Target, a HEAT repeat protein from Clostridia: MRYICPVCFKIAEVGEEKCSNCGYDFKNISDDDYSEKLIKALNHPDYNVAYMAAKIIGELKIKKAEGELIKYLQNSVKTRKDPYIEQMVVWALGEIGGEKSYKFLLKNRDKFSILTKNIIEDSLKKIKTRMANKEGEAIGK

Starting design, a 63-residue minibinder: GNEELKEEIESRIDDLTLEGLFDFFELQKKILVRNDELKEAFFEVLDEQSDEVKELARKVFSQ

Structure prediction before any mutation:
């Protein structure tokens, strides 16, 4: 698994204690602070940084990023930007999203390329399963 | 369908640097396990790629 450094945004490997580029000590950042830096990085002008931010948000299950991921896709539909980041963002919504993400993806899936639509279908399945599990837990209690 | 999906996959491979291609293959690996249509299309495209591209894919998918 790869990270990005929260200070310089260079790629780092799991197990590194310090950023090899800027020397930032990874032990010095809280999970909340890292999450906030990742969410901000979604709008980074370097698309490799934005791509990695979306990937890590999904891998670490950073649920508070849901709104910003949806906003990213709304802007992408309007500007027809960068499909590589779109696809990672769609995947990340599959990992963390709920009803808001489900409705957005369902309504908008045909506005994206065939490859992105294919990833949307996978994410829709994951979100639907997650919503069904939450509903089952509530009923069972 | 399948032909349109293959054309887009091929276009992505052609447009990416090797670093970007590693990330693209890693994303596909996360999805292919659950998506037979994508899996079929993806590997059909991969068979036609250069040895360098195939070797990178082998490293990603053999993990």
């Amino acid at each position: 698994m790869r990270y990005i450094c929260p200070v310089c945004f260079k790629i780092a490997e799991v197990g590194e204690e310090k950023c090899s580029n800027c020397g930032y000590d990874f032990k010095n950042i809280s999970d909340d602070d890292y999450s906030e830096k990742l969410i901000k990085a979604l709008n980074h002008p370097d698309y490799n940084v934005a791509y990695m931010a979306a990937k890590i948000i999904g891998e670490l299950k950073i649920k508070k990023a849901e709104g910003e991921l949806i906003k990213y896709l709304q802007n992408s539909v309007k500007t027809r930007k960068d499909p590589y980041i779109e696809q990672m963002v769609v995947w990340a919504l599959g990992e963390i999203g709920g009803e808001k993400s489900y409705k957005f993806l369902l309504k908008n899936r045909d506005k994206f390329s065939i490859l992105t639509k294919n990833i949307i279908e996978d994410s829709l399945k994951k979100i639907k399963t997650r919503m069904a599990n939450k509903e089952g837990e509530a009923i069972g209690k | 369908g399948n032909e349109e999906l293959k054309e887009e996959i091929e276009s992505r491979i052609d447009d990416l640097t090797l670093e970007g291609l590693f990330d693209f293959f890693e994303l596909q690996k996360k999805i292919l396990v659950r998506n037979d249509e994508l899996k079929e299309a993806f590997f059909e495209v991969l068979d036609e790629q250069s040895d360098e591209v195939k070797e990178l894919a082998r490293k990603v998918f053999s993990q």

The site is a mostly helical surface of the target. Binder helix 1 lies against target S113, I114 and L115, and the following loop passes target Y84. Binder helix 2 runs from target Y51 across M88 and W91 to I119 and D122, with salt bridges along its edge.

Nothing here was measured: all structures and effects on binding come from a model's predictions. Each trial alters the incumbent, the best design so far, and is compared with it.

## Trial 1: R12L and R34S

With R12L and R34S, predicted affinity is lower. In binder helix 1, leucine touches target Y84 as arginine did. In helix 2, serine is too short to keep the salt bridge to target D122 or the contact with K126. That lost bridge is a plausible cost, though neither change is tested alone. The starting design stays.

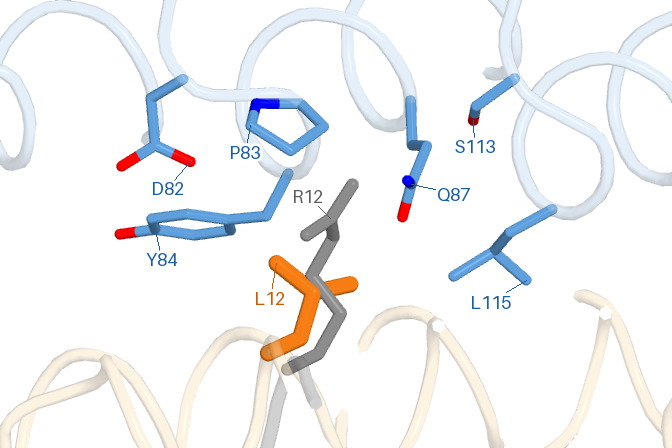
R12L near target Y84 and L115, with the old side chain gray, the new one orange and target residues blue. Dashes in these pictures mark polar contacts in a single prediction; the text follows the consensus of the predictions, so the two can differ.

## Trial 2: E8I

E8I comes out far behind in the prediction. The binder's E8, in helix 1, hydrogen-bonds to target S113 and to the backbone of I114 and L115. Isoleucine's side chain can make no such bonds, and the model cannot place the variant reliably. The glutamate probably anchors this helix, and it is retained.

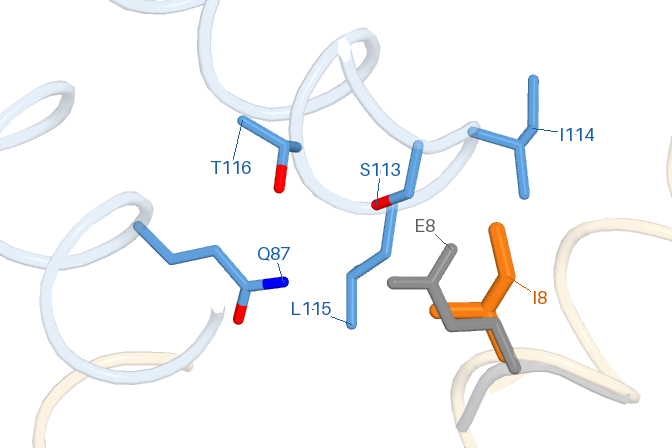
E8I, overlaid on the earlier design's pose, beside target S113, I114 and L115.

## Trial 3: E37W

E37W is predicted to impair binding. In binder helix 3, the glutamate only grazes target N118, whereas tryptophan rests against it. The contacts do not explain the decline, but they show that added contact need not help. The change is dropped.

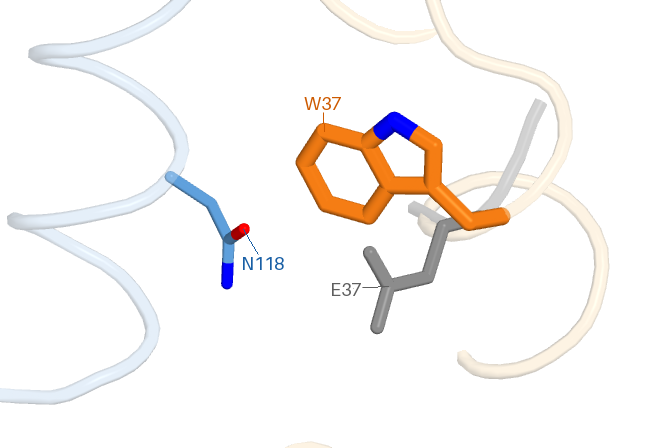
E37W beside target N118.

## Trial 4: L5F

Predicted affinity falls with L5F. Leucine in binder helix 1 fits against target I114, L115 and N118, while phenylalanine keeps only L115. Binder E8 also loses its bond to the L115 backbone, suggesting that the rigid ring disturbs its neighbour's seating. Leucine stays.

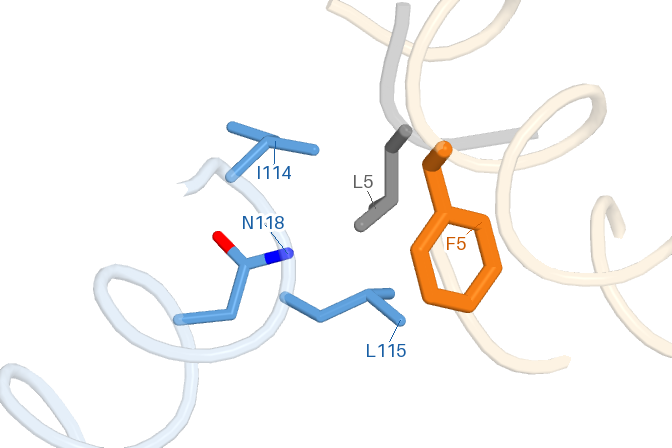
L5F with target I114, L115 and N118.

## Trial 5: R12M and T17D

R12M with T17D comes out ahead in the prediction. Methionine preserves the contact with target Y84, offering the ring a flexible, uncharged partner. In the binder loop, aspartate brushes target Y47, where threonine had no consistent contact. Binder L27 also reaches target I119. Either change could be responsible, and both enter the incumbent.

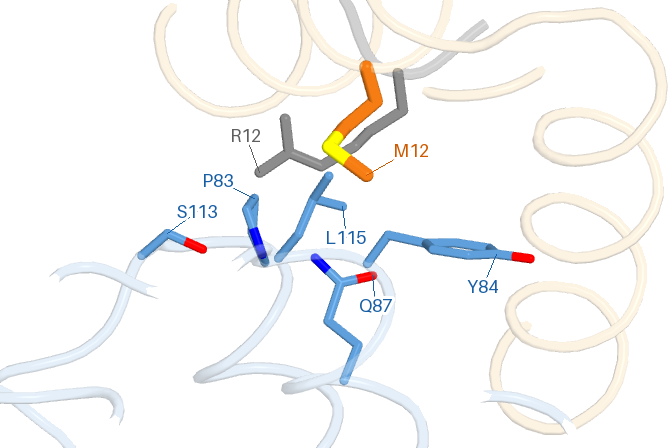
R12M near target P83 and Y84.

## Trial 6: I31L and R34K

The pair I31L and R34K is predicted to improve binding. In binder helix 2, leucine keeps isoleucine's contacts with target I119 and D122 and adds N118. Lysine maintains the salt bridge to D122 without arginine's close approach to the positive target K126. Better fit, less repulsion or both may outweigh the loss of binder N35's hydrogen bond to N118. Both changes are carried forward.

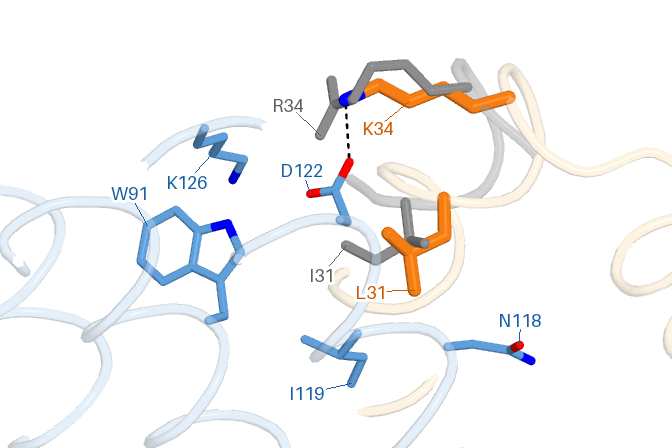
I31L and R34K facing target N118, I119, D122 and K126.

## Trial 7: D17M and D23Y

D17M and D23Y leave predicted affinity about the same. Methionine gives up the binder loop's hydrogen bond to target Y47. Tyrosine, in helix 2, adds contact with target M52 but loses the salt bridge to R2 and the hydrogen bond to Y84. New nonpolar contact may offset the missing polar bonds. The incumbent stands.

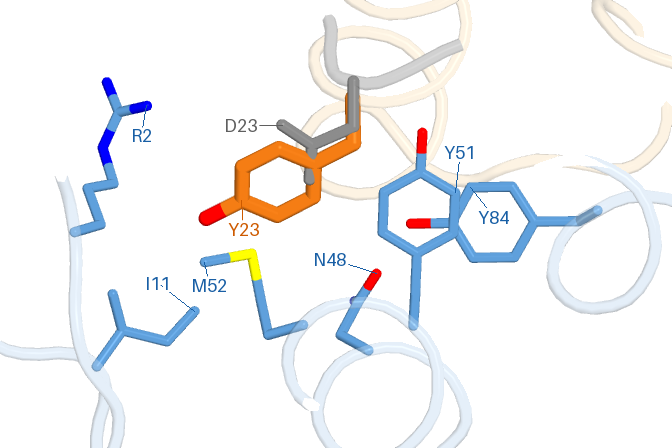
D23Y among target R2, Y51, M52 and Y84.

## Trial 8: D23N

With D23N alone, predicted affinity is higher. Asparagine keeps aspartate's backbone hydrogen bond with target Y51, its hydrogen bond to Y84 and its contact with both tyrosines. The salt bridge to target R2 goes, while binder D17 settles against target Y47. A neutral amide may be easier than a charge to shelter from water between aromatic rings. This variant becomes the incumbent.

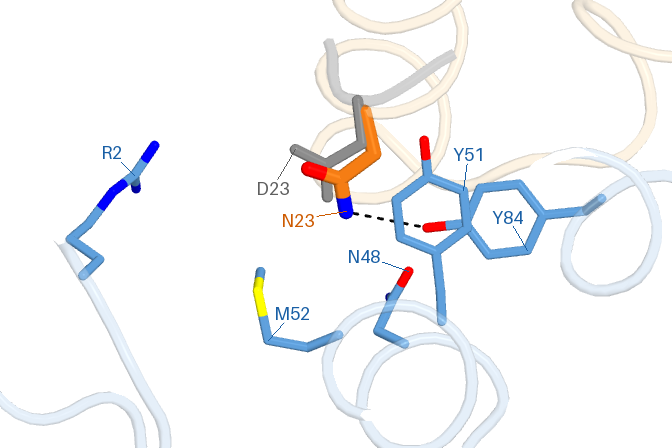
D23N with target R2, Y51 and Y84.

## Trial 9: L27R

L27R falls behind in the prediction. Leucine, midway along binder helix 2, sits against target Q87, M88, W91 and I119. Arginine loses Q87 and brings a charge into a largely nonpolar patch, which probably disfavors it. Binder Q28 also loses its hydrogen bond to Q87, and binder K30 leaves W91. Leucine is kept.

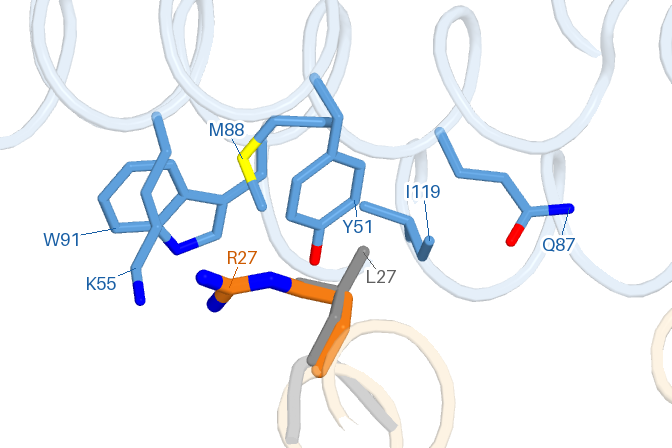
L27R among target Q87, M88, W91 and I119.

## Trial 10: L16K and E19M

Predicted affinity is much lower with L16K and E19M. The binder loop's leucine touches target Y47 and Y84, but lysine reaches only Y84. Methionine, in helix 2, meets target N48 as glutamate did. Binder D17 loses its hold on Y47 and N48, so a displaced loop is a plausible cause. Neither change is adopted.

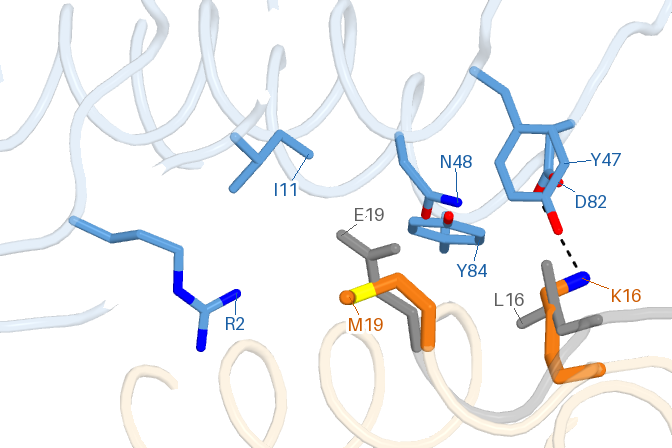
L16K and E19M near target Y47, N48 and Y84.

## Trial 11: E26V and L38I

Together, E26V and L38I are predicted to impair binding. Valine removes the salt bridge from binder helix 2 to target K55 and makes no lasting contact. Isoleucine, in helix 3, leans more firmly on target N118. The Q28 bond to target Q87 and the K30 contact with target W91 also vanish, so the bridge may be only part of the cost. The incumbent is unchanged.

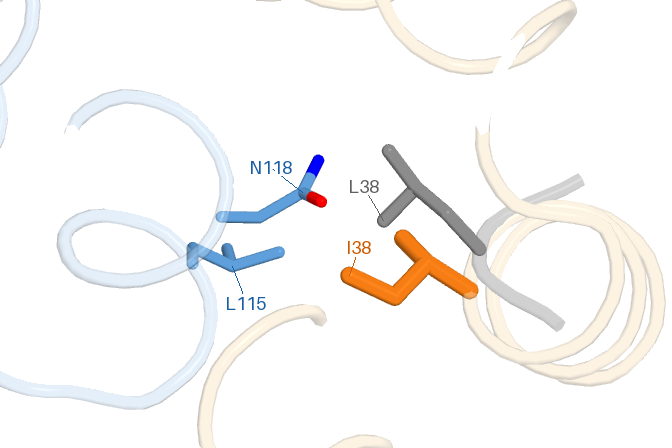
L38I beside target L115 and N118.

## Trial 12: E19Q and L31K

E19Q with L31K lowers predicted affinity. Glutamine preserves the contact with target N48. Lysine at binder position 31 hydrogen-bonds to the target's N118 backbone and forms a salt bridge with D122, but binder K34 loses its own bridge to D122. The lysines appear to compete, so the new bridge merely replaces an existing one. Both changes are discarded.

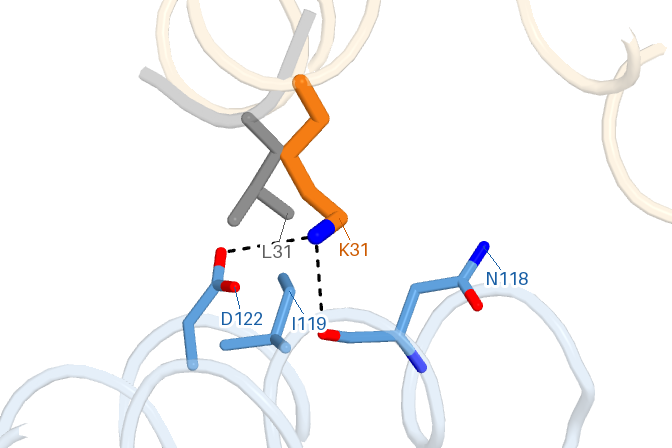
L31K with target N118, I119 and D122.

## Trial 13: N23W

N23W comes out level in the prediction. Tryptophan spreads across target R2, Y51, M52, K55 and Y84. However, the hydrogen bond to Y84 disappears, as does the salt bridge from binder E26 to K55. The broader contact seems only to repay these losses, and asparagine stays.

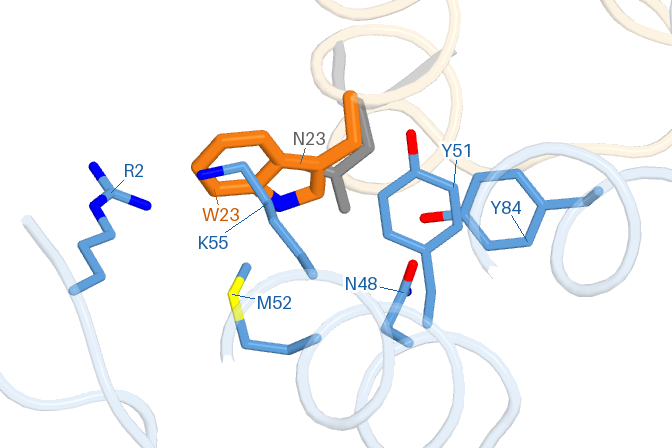
N23W among target R2, Y51, M52, K55 and Y84.

## Trial 14: L31Y and N35Y

Predicted binding is essentially unchanged by L31Y and N35Y. At binder position 31, tyrosine retains target I119 and D122 but lets go of N118. The tyrosine in the following loop takes up N118, lying against it and hydrogen-bonding to its backbone. The effects may cancel, and neither change is kept.

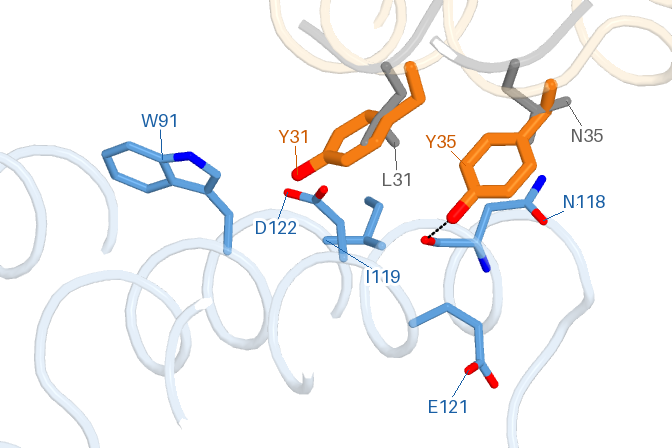
L31Y and N35Y near target N118, I119 and D122.

## Trial 15: L5F and G20A

L5F with G20A ties with the incumbent in the prediction. Phenylalanine again loses target I114. In binder helix 2, alanine's methyl group meets target Y47 and Y84, where glycine made little contact. Alanine may compensate for the phenylalanine, but the incumbent has changed since trial 4, so this is uncertain. Neither is carried forward.

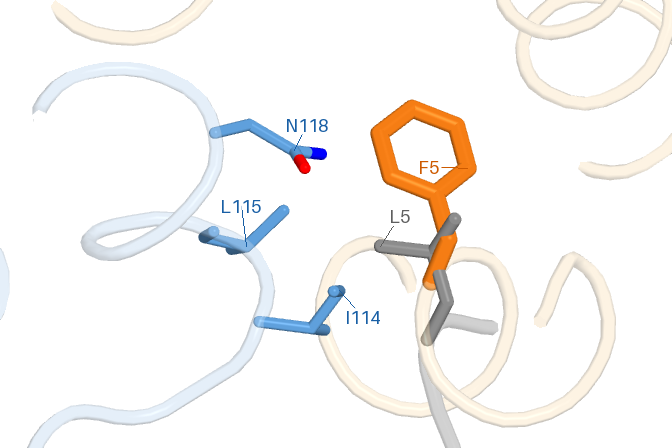
L5F beside target I114, L115 and N118.

## Trial 16: E8D and L27V

E8D and L27V are predicted to impair binding severely. Both shorten a binder side chain while keeping its character. Aspartate still bonds to the target's I114 backbone but no longer to that of L115. Valine touches only target M88, leaving Q87, W91 and I119. Reach probably matters, though the cost cannot be divided between the positions. The incumbent holds.

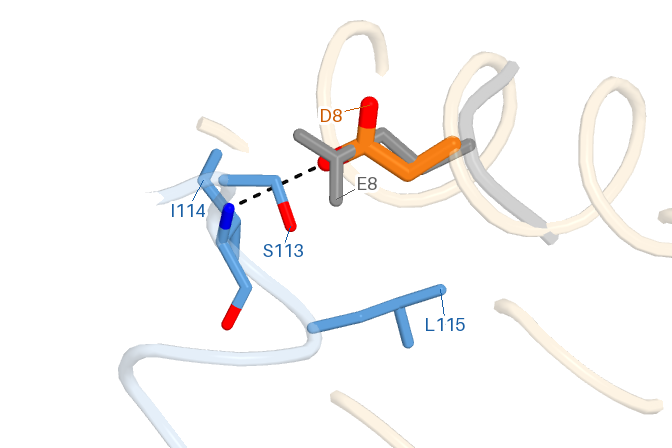
E8D facing target S113, I114 and L115.

## Trial 17: L16W and N23F

The prediction puts L16W with N23F far behind. Tryptophan still touches target Y47 and Y84. Phenylalanine adds target N48 and M52 but cannot hydrogen-bond to Y84. As in trial 10, binder D17 loses Y47 and N48. Since other rings are tolerated at position 23, bulk at position 16 is the likelier cause. Both changes are rejected.

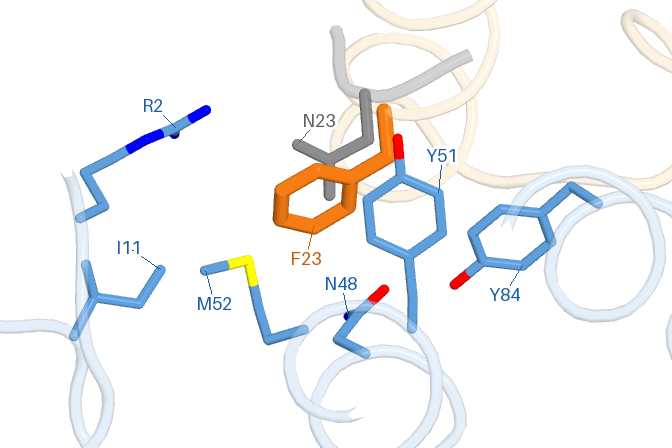
N23F among target N48, Y51, M52 and Y84.

## Trial 18: D17T and N23D

Restoring two starting residues, with D17T and N23D, lowers predicted affinity sharply. Threonine scarcely reaches target Y47 and loses the loop's hydrogen bonds to Y47 and N48. Aspartate keeps target Y51 but loses Y84, and does not regain the salt bridge to R2. This agrees with trial 8 and suggests that D17 helps too. Neither reversal is kept.

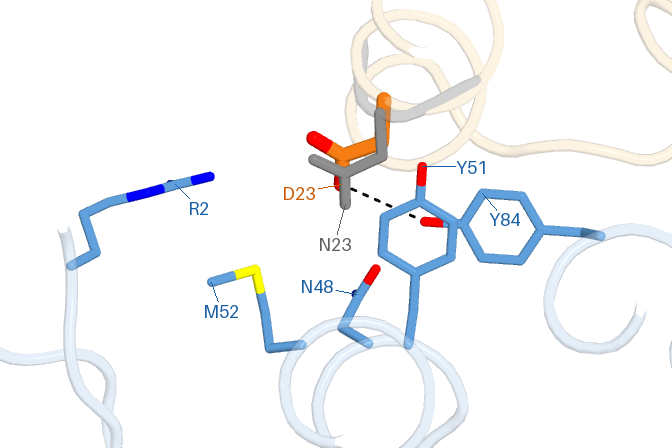
N23D with target R2, N48, Y51 and Y84.

## The resulting design

The best design comes from trial 8 and carries R12M, T17D, D23N, I31L and R34K. It comes out far ahead of the start in the prediction, with a confidently modelled interface.

Its sequence: GNEELKEEIESMIDDLDLEGLFNFFELQKKLLVKNDELKEAFFEVLDEQSDEVKELARKVFSQ

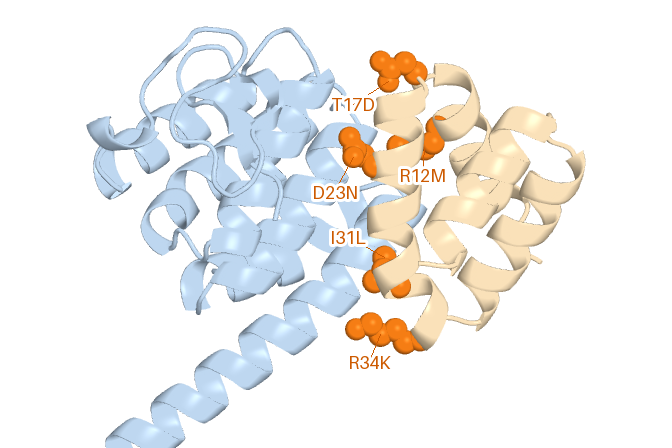
The whole final complex, with the target pale blue, the binder pale orange and side chains that differ from the start as orange spheres.

## What this target wants

The predictions favor glutamate at binder position 8, long enough to bond to the backbone of target I114 and L115, with L5 and I9 covering the nonpolar surface nearby. They also favor leucine at position 27, against target M88, W91 and I119.

Around target Y47, N48, Y51 and Y84, the favored combination is binder M12, a moderately sized nonpolar L16, a hydrogen-bonding D17 and a neutral N23. Tryptophan at 23 is tolerated without predicted gain. Near target D122, the predictions favor an uncharged residue such as leucine at 31, with lysine at 34 supplying the salt bridge. Support for positions 12, 16, 17, 31 and 34 comes only from paired changes.

The predictions argue against a nonpolar residue at 8 or a charge at 23 or 27 and, less directly, against shortening 8 or 27, putting lysine or tryptophan at 16, or setting a competing lysine at 31. Large aromatic replacements bring no predicted advantage in these trials, even when they touch more of the target.